Mutating an antibody Fv against Pseudomonas adenylate cyclase

The starting design was an antibody Fv that the model could not place reliably on its target, a sequence from Pseudomonas adenylate cyclase. Every structure and effect described here was predicted, and none was tested in the laboratory.

Target sequence: MQAEIAIRIDLPKPIAEAWLQQLRSELRQGFDLHWYDDRYRTVPAGLRSARILEDHPALAGHKRTIGALKAALAMPEKHA

Starting design: VH: QVQLQESGPGLVKPSETLSLTCTVSGFSHRLRGLHWVRQAPGKGLEWLGVIFKNGRPDYNTPFTSRLTISVDTSKNQFSLKLSSVTAADTAVYYCARFTYMGKHHWGQGTLVTVSS VL: EIVLTQSPDFQSVTPKEKVTITCRASQSVDDDLHWYQQKPDQSPKLLIKHTSELQSGIPSRFSGSGSGTDFTLTINSLEAEDAATYYCQQTHGWTETFGQGTKLEIK

The predicted pose of the binder on its target:
């Protein structure tokens, strides 16, 4: 098991919102590309999305970043 | 822009094979994520099966012994064969494309009546 | 297999009232739950995808909510044209199943 890399990025709220929207679009397109790939036909119910993320690390990165952006955007704004 | 059109005989005799074809139009689409769904008169929607990217099918469990779903990529056609039909197989048959992005497209449906 | 159970099976409703239809999944489908409207002699029409995303051209009186196993379709002010049968659909599993349907009629 590999260690995780911690990344901190300070973004203006509009940039974070735009990035979140773009990542959501890319994640859904990535799932759409693979959803009916034959390799996933026999994957147990409820595990197809997890298996696609396992096979495609960049999509897994998108999903984690979406989670982090959602969490950060739910926090109160800081004053400049 | 995706259009789906069912075709085939509207009347089939009991014990014979019901055979339907779905023609898919829309040049940007692959023949994957294509489904057959049926609806008996006055009843709900019943999912029958799907074609995956390489033409491999998967079927709803009650139909695994009677149902064959196939694809002909050269004709952009998606087909259903249901063997040993009875009156219980009388229904409107829909071909449909479901995508993960939620671009769901349905054909008009075609009524197939199983009757002597 | 993932079984979807809708409630109620049937509802007679006065125009302008709020209508709530529920769909319960036998196991989690995350947000892969979609809602359809079907009128007699027509193909099903997608209203809402992925729990709460309203399809283009669908009136804003329709909304969806829920997650996991419990989902709700809401019509906030029923109009006569909303008389139809409504189905939920899950696309989470490899068998993409439908609920049994909820028929709405106008009083």
């Amino acid at each position: 098991m590999q260690a995780e890399i911690a990344i901190r990025i300070d973004l203006p709220k509009p940039i974070a919102e735009a990035w979140l929207q773009q990542l959501r679009s890319e994640l859904r397109q990535g799932f759409d590309l693979h959803w009916y790939d034959d390799r996933y036909r026999t994957v147990p119910a409820g595990l197809r999305s997890a298996r696609i993320l396992e096979d495609h690390p960049a999509l897994a990165g998108h999903k984690r970043t979406i989670g982090a952006l959602k969490a950060a955007l739910a926090m109160p704004e800081k004053h400049a | 822009q995706v259009q789906l059109q069912e075709s085939g005989p509207g009347l089939v005799k009991p014990s014979e094979t019901l055979s339907l074809t779905c023609t898919v139009s829309g040049f940007s689409h692959r023949l994957r994520g294509l489904h057959w769904v049926r609806q008996a008169p006055g009843k709900g929607l019943e999912w029958l099966g799907v074609i995956f990217k390489n033409g491999r099918p998967d079927y709803n469990t009650p139909f695994t012994s009677r149902l064959t779903i196939s694809v002909d990529t050269s004709k952009n056609q998606f087909s259903l064969k249901l063997s040993s039909v009875t009156a219980a197989d009388t229904a409107v048959y829909y071909c449909a494309r479901f995508t993960y992005m939620g671009k769901h497209h349905w054909g008009q449906g075609t009524l197939v009546t199983v009757s002597s | 297999e993932i079984v979807l159970t809708q409630s109620p099976d049937f509802q007679s409703v006065t125009p302008k009232e709020k209508v709530t239809i529920t769909c319960r999944a036998s196991q989690s489908v995350d947000d892969d739950l979609h809602w359809y409207q079907q009128k007699p002699d027509q193909s099903p029409k997608l209203l809402i995808k992925h729990t709460s995303e309203l399809q283009s051209g669908i009136p804003s009186r329709f909304s969806g909510s829920g997650s996991g196993t419990d989902f709700t379709l809401t019509i906030n002010s029923l109009e006569a044209e909303d008389a139809a049968t409504y189905y939920c659909q899950q696309t989470h599993g490899w068998t993409e199943t439908f609920g049994q349907g909820t028929k709405l009629e106008i009083k």

HC and LC mark the antibody's heavy and light chains, each numbered sequentially. Each mutant was made from the best design so far and compared with it.

Against the target, HC G33A in CDR-H1 with HC N54D and P57M in CDR-H2 made for a worse predicted binder. Replacing glycine and proline can change the shapes a loop adopts, but neither design had a dependable pose to explain the loss.

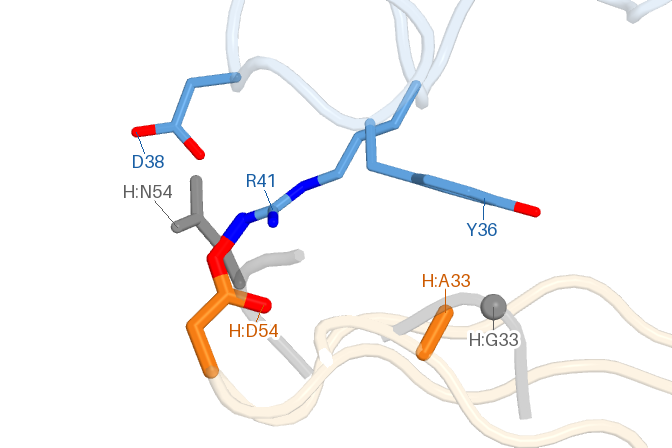
HC N54D and G33A with target Tyr36, Asp38 and Arg41, the old binder overlaid on the new pose, with old side chains gray, new ones orange and target residues blue. Here and below, any dashes link polar atoms that lie close in one sampled model; the description keeps to bonds found in a majority of the models.

HC F52V in CDR-H2 with HC F98I and Y100K in CDR-H3 likely made the antibody a looser binder in the model. Three aromatic rings disappeared at once, possibly taking useful packing surface with them, though the binding geometry remained unresolved.

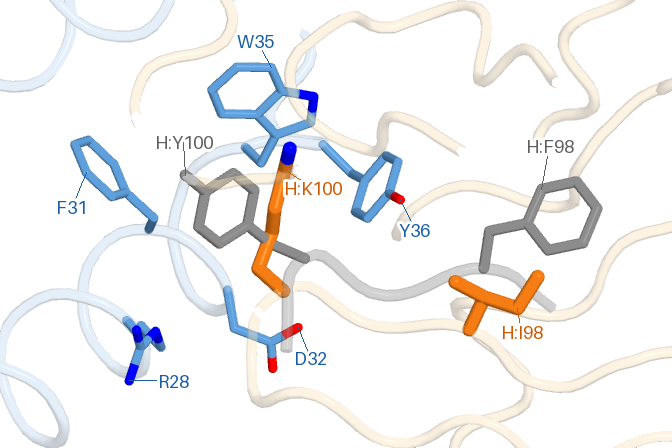
HC Y100K and F98I with target Arg28, Phe31, Asp32, Trp35 and Tyr36.

Per the model, HC R32Y, K53L and Y100V, one in each heavy-chain CDR, probably impaired recognition of the target. Two positive charges gave way to neutral side chains and a tyrosine shrank to valine. No trustworthy contacts showed which mattered.

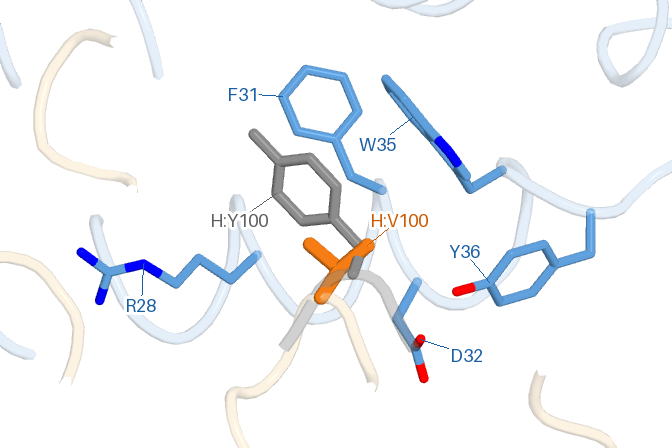
HC Y100V with target Arg28, Phe31, Asp32, Trp35 and Tyr36.

Under HC H35I and R56Y with LC E53I, the interface was expected to become weaker. These mutations made CDR-H1, CDR-H2 and CDR-L2 more hydrophobic, yet the antibody still found no clear place on the target.

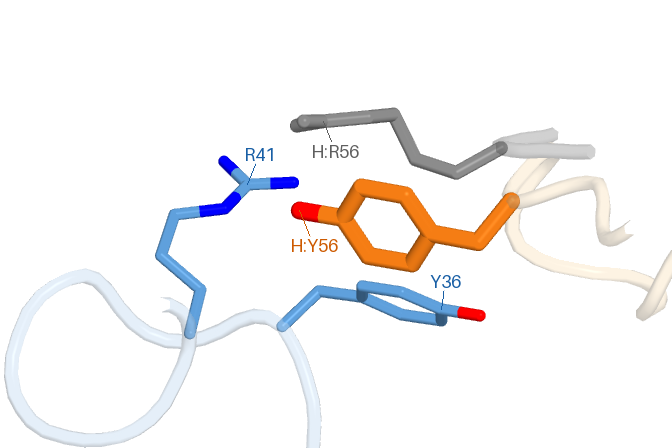
HC R56Y with target Tyr36 and Arg41, the old binder overlaid on the new pose.

In the next mutant, HC R32L, P57R and D58Q lowered predicted binding. CDR-H1 lost an arginine, while CDR-H2 gained one and shed an acid. The pose was too uncertain to say why this fared worse.

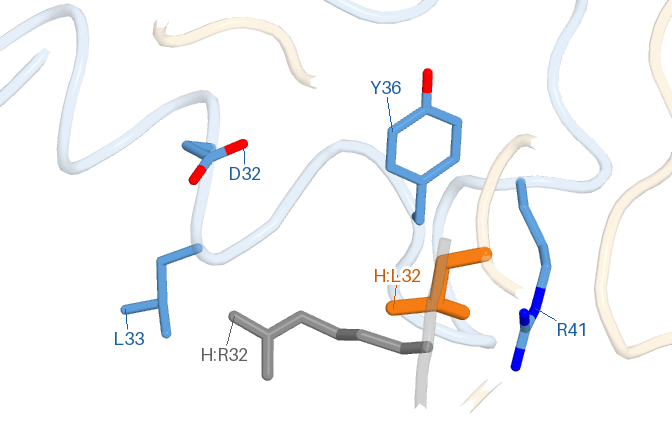
HC R32L with target Asp32, Leu33, Tyr36 and Arg41.

The antibody was next modified through HC R32K, N54G and R56S, and its computed affinity held about steady. A readable pose did emerge: HC Lys32 lay against target Tyr36, HC Ser56 met target Arg41, and HC Gly54 grazed target Asp38. Clearer contacts did not amount to a better design, so the starting sequence was retained.

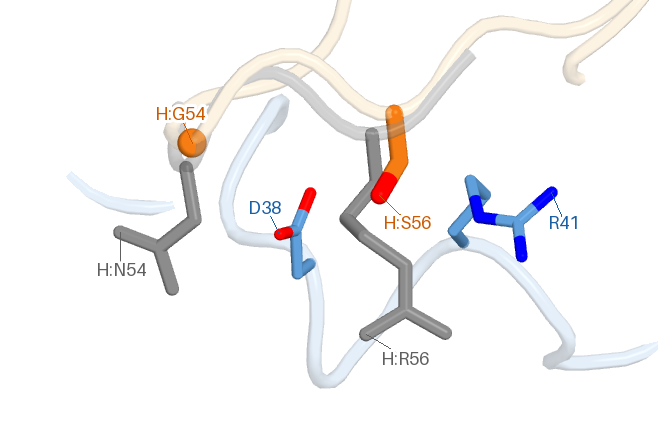
HC R56S and N54G with target Asp38 and Arg41.

HC G33Y, R56V and Y100D made for a worse modelled binder. The mutant added bulk to CDR-H1, removed a charge from CDR-H2 and put an acid in CDR-H3. Without a settled pose, the cause stayed open.

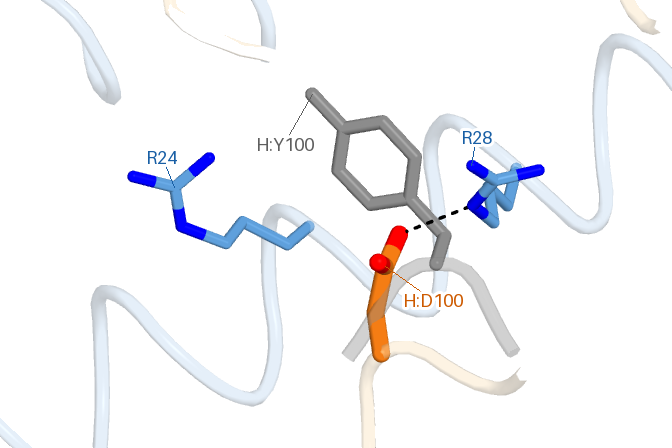
HC Y100D with target Arg24 and Arg28, the old binder overlaid on the new pose.

HC F52I and D58N with LC E53Y likely loosened predicted binding. Two acids became neutral and a flat ring became a branched side chain, again with no reliable contacts to interpret.

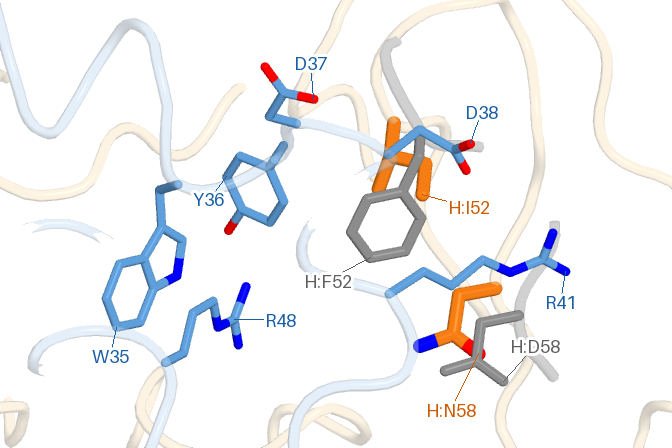
HC F52I and D58N with target Trp35, Tyr36, Asp38, Arg41 and Arg48.

According to the model, LC D31E in CDR-L1 with LC G93S and E96S in CDR-L3 probably left recognition about as it was. This mutant could be placed, but LC Glu31 only brushed target Arg28, LC Ser93 just reached target Ala45, and LC Ser96 made no lasting contact. Such marginal contacts fitted the neutral result, and the mutations were dropped.

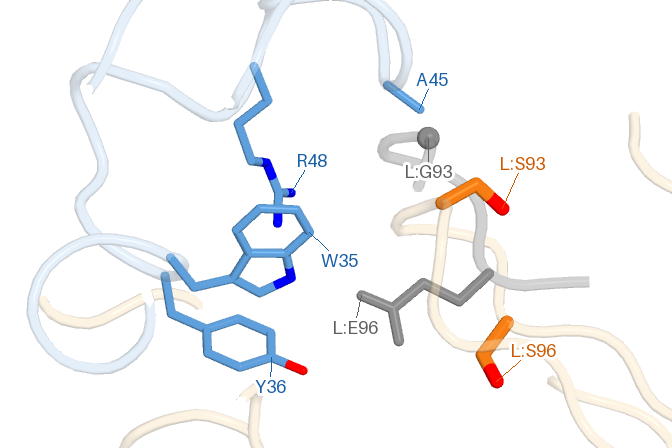
LC E96S and G93S with target Trp35, Tyr36, Ala45 and Arg48.

Under HC R32S, F52Q and Y100D, the interface was predicted to become weaker. Each heavy-chain CDR traded a large side chain for a smaller polar one, but no firm pose was available to explain the decline.

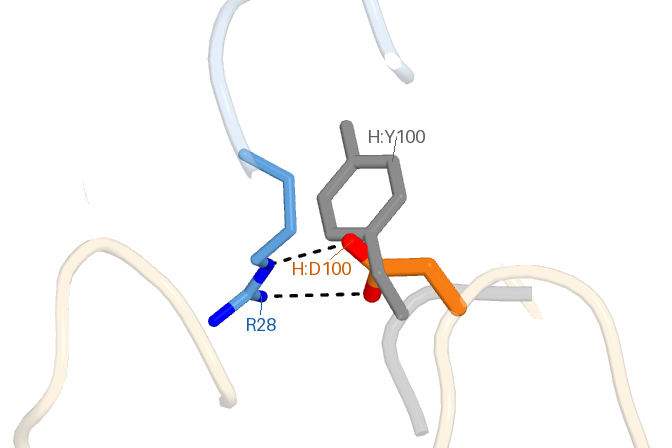
HC Y100D with target Arg28, the old binder overlaid on the new pose.

In the next mutant, HC D58Y with LC G93D and W94V raised predicted binding greatly. Where the parent had no defined pose, HC Tyr58 in CDR-H2 now rested against target Arg41. In CDR-L3, LC Asp93 contacted target Ala45 and made a backbone hydrogen bond to target Arg48, while LC Val94 packed against both arginines.

Arginine offers a flat charged group and a hydrocarbon stem, which plausibly suited a tyrosine ring and a compact valine. No single mutation could be credited, and all three were carried forward in the best design so far.

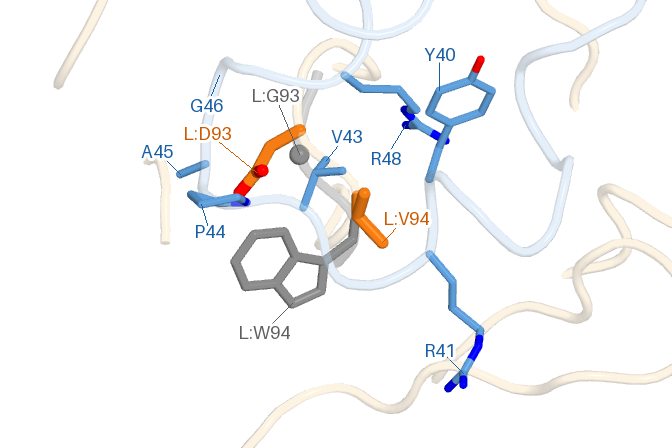
LC W94V and G93D with target Arg41, Ala45, Gly46 and Arg48.

That design was modified through HC F52A, T99A and Y100E, and its computed affinity fell sharply. In the parent, HC Phe52 had lain against target Tyr36 and Arg41, and HC Thr99 had grazed target Asp32. HC Tyr100 had packed against target Arg28, Phe31, Asp32 and Trp35, with a backbone hydrogen bond to Asp32. The mutant lost its defined pose. Glutamate may have been a poor substitute for a ring on this partly aromatic patch, though its effect was not isolated.

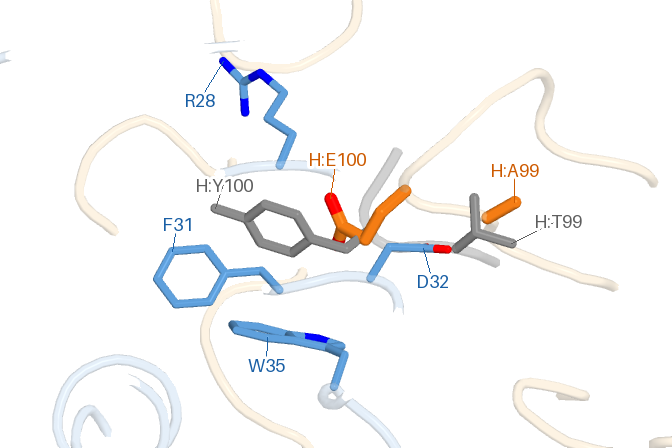
HC Y100E and T99A with target Arg28, Phe31, Asp32 and Trp35, the mutant overlaid on the earlier pose.

HC F52A and T99A with LC T51A in CDR-L2 made for a far worse predicted binder. The pose became uncertain even with HC Tyr100 intact. LC Thr51 had made no consistent contact and HC Thr99 very little, so the cause might have been lost HC Phe52 packing, altered loop shape, or both.

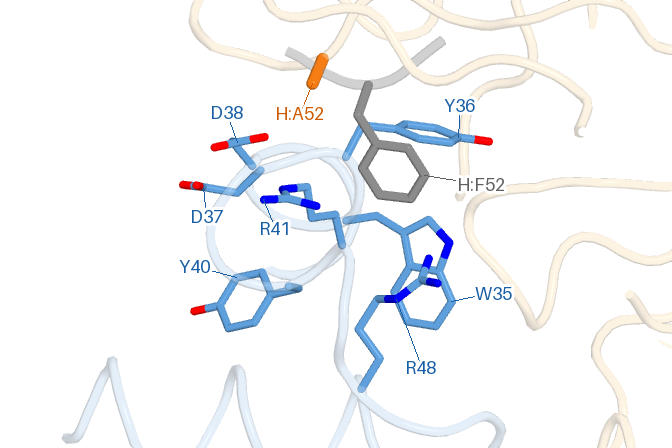
HC F52A with target Trp35, Tyr36, Asp38 and Arg41.

HC L34W, F52A and R56K likely made the antibody a tighter binder in the model. HC Ala52 kept the phenylalanine's contact with target Tyr36 but not with Arg41. HC Lys56 preserved the salt bridge to target Asp38 without the old arginine's close approach to target Arg41, which may have eased repulsion. Neither leucine nor tryptophan at HC 34 touched the target steadily, so any effect there was presumably indirect.

The pose also shifted. HC Tyr58 gained packing with target Tyr36, HC Met101 reached target Ser25, and LC Gln27 hydrogen-bonded to the backbone of target Ala45. HC Arg32 lost a salt bridge to target Asp37, and HC His35 lost its packing and hydrogen bond with target Tyr36. All three mutations were kept. HC F52A was evidently tolerated in this company, which cast suspicion on HC T99A in the two preceding mutants without proving it responsible.

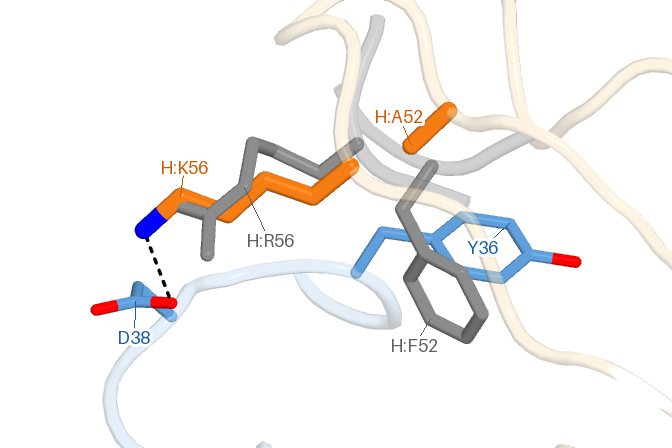
HC F52A and R56K with target Tyr36 and Asp38, the old binder overlaid on the new pose.

Per the model, HC R32Y, K56R and Y100E probably impaired recognition severely. They replaced HC Arg32, which had lain across target Asp32, Trp35 and Tyr36, along with the salt-bridging HC Lys56 and the well-packed HC Tyr100. No reliable pose remained. Every mutant that replaced this tyrosine fared worse, suggesting that its ring mattered, although other mutations always came with it.

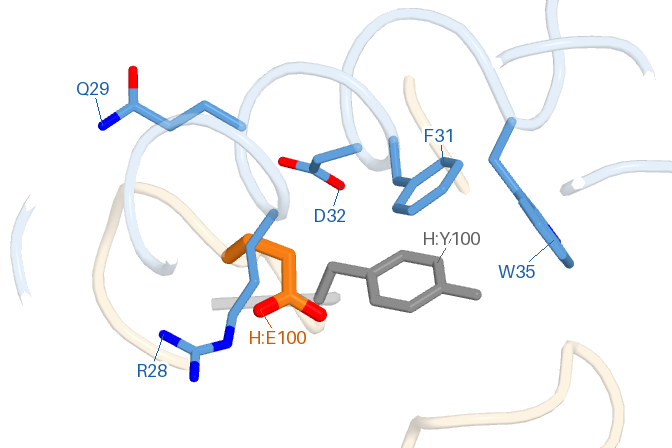
HC Y100E with target Arg28, Gln29, Phe31, Asp32 and Trp35.

The best design overall carried HC L34W, F52A, R56K and D58Y with LC G93D and W94V. It was predicted to bind far better than the start, with moderate confidence in its interface.

Final design: VH: QVQLQESGPGLVKPSETLSLTCTVSGFSHRLRGWHWVRQAPGKGLEWLGVIAKNGKPYYNTPFTSRLTISVDTSKNQFSLKLSSVTAADTAVYYCARFTYMGKHHWGQGTLVTVSS VL: EIVLTQSPDFQSVTPKEKVTITCRASQSVDDDLHWYQQKPDQSPKLLIKHTSELQSGIPSRFSGSGSGTDFTLTINSLEAEDAATYYCQQTHDVTETFGQGTKLEIK

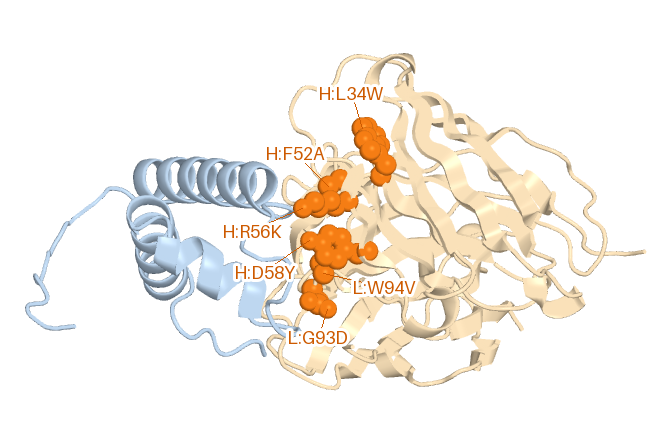
The final complex, with the target pale blue, the antibody pale orange and side chains that differ from the start as orange spheres.

For this target, the predictions favored large side chains against the helical surface from Ser25 to Tyr36. HC Tyr100 and Met101 packed there and made backbone hydrogen bonds to target Asp32. Target Tyr36 was surrounded by HC Arg32 and Tyr58 and the smaller nonpolar HC Val50, HC Ala52 and LC Val94, while LC Gln27, His92 and Asp93 met the target loop at Ala45 and Gly46. Complementary charges paired HC Lys56 with target Asp38, LC Asp30 with target Lys63, and LC Glu53 with target Arg24 and Arg28.

The predictions disfavored combinations that put a charged or small residue at HC 100, alanine at HC 99, or a neutral residue at HC 32 or LC 53. Because mutations always came in threes, each of these preferences remained an inference.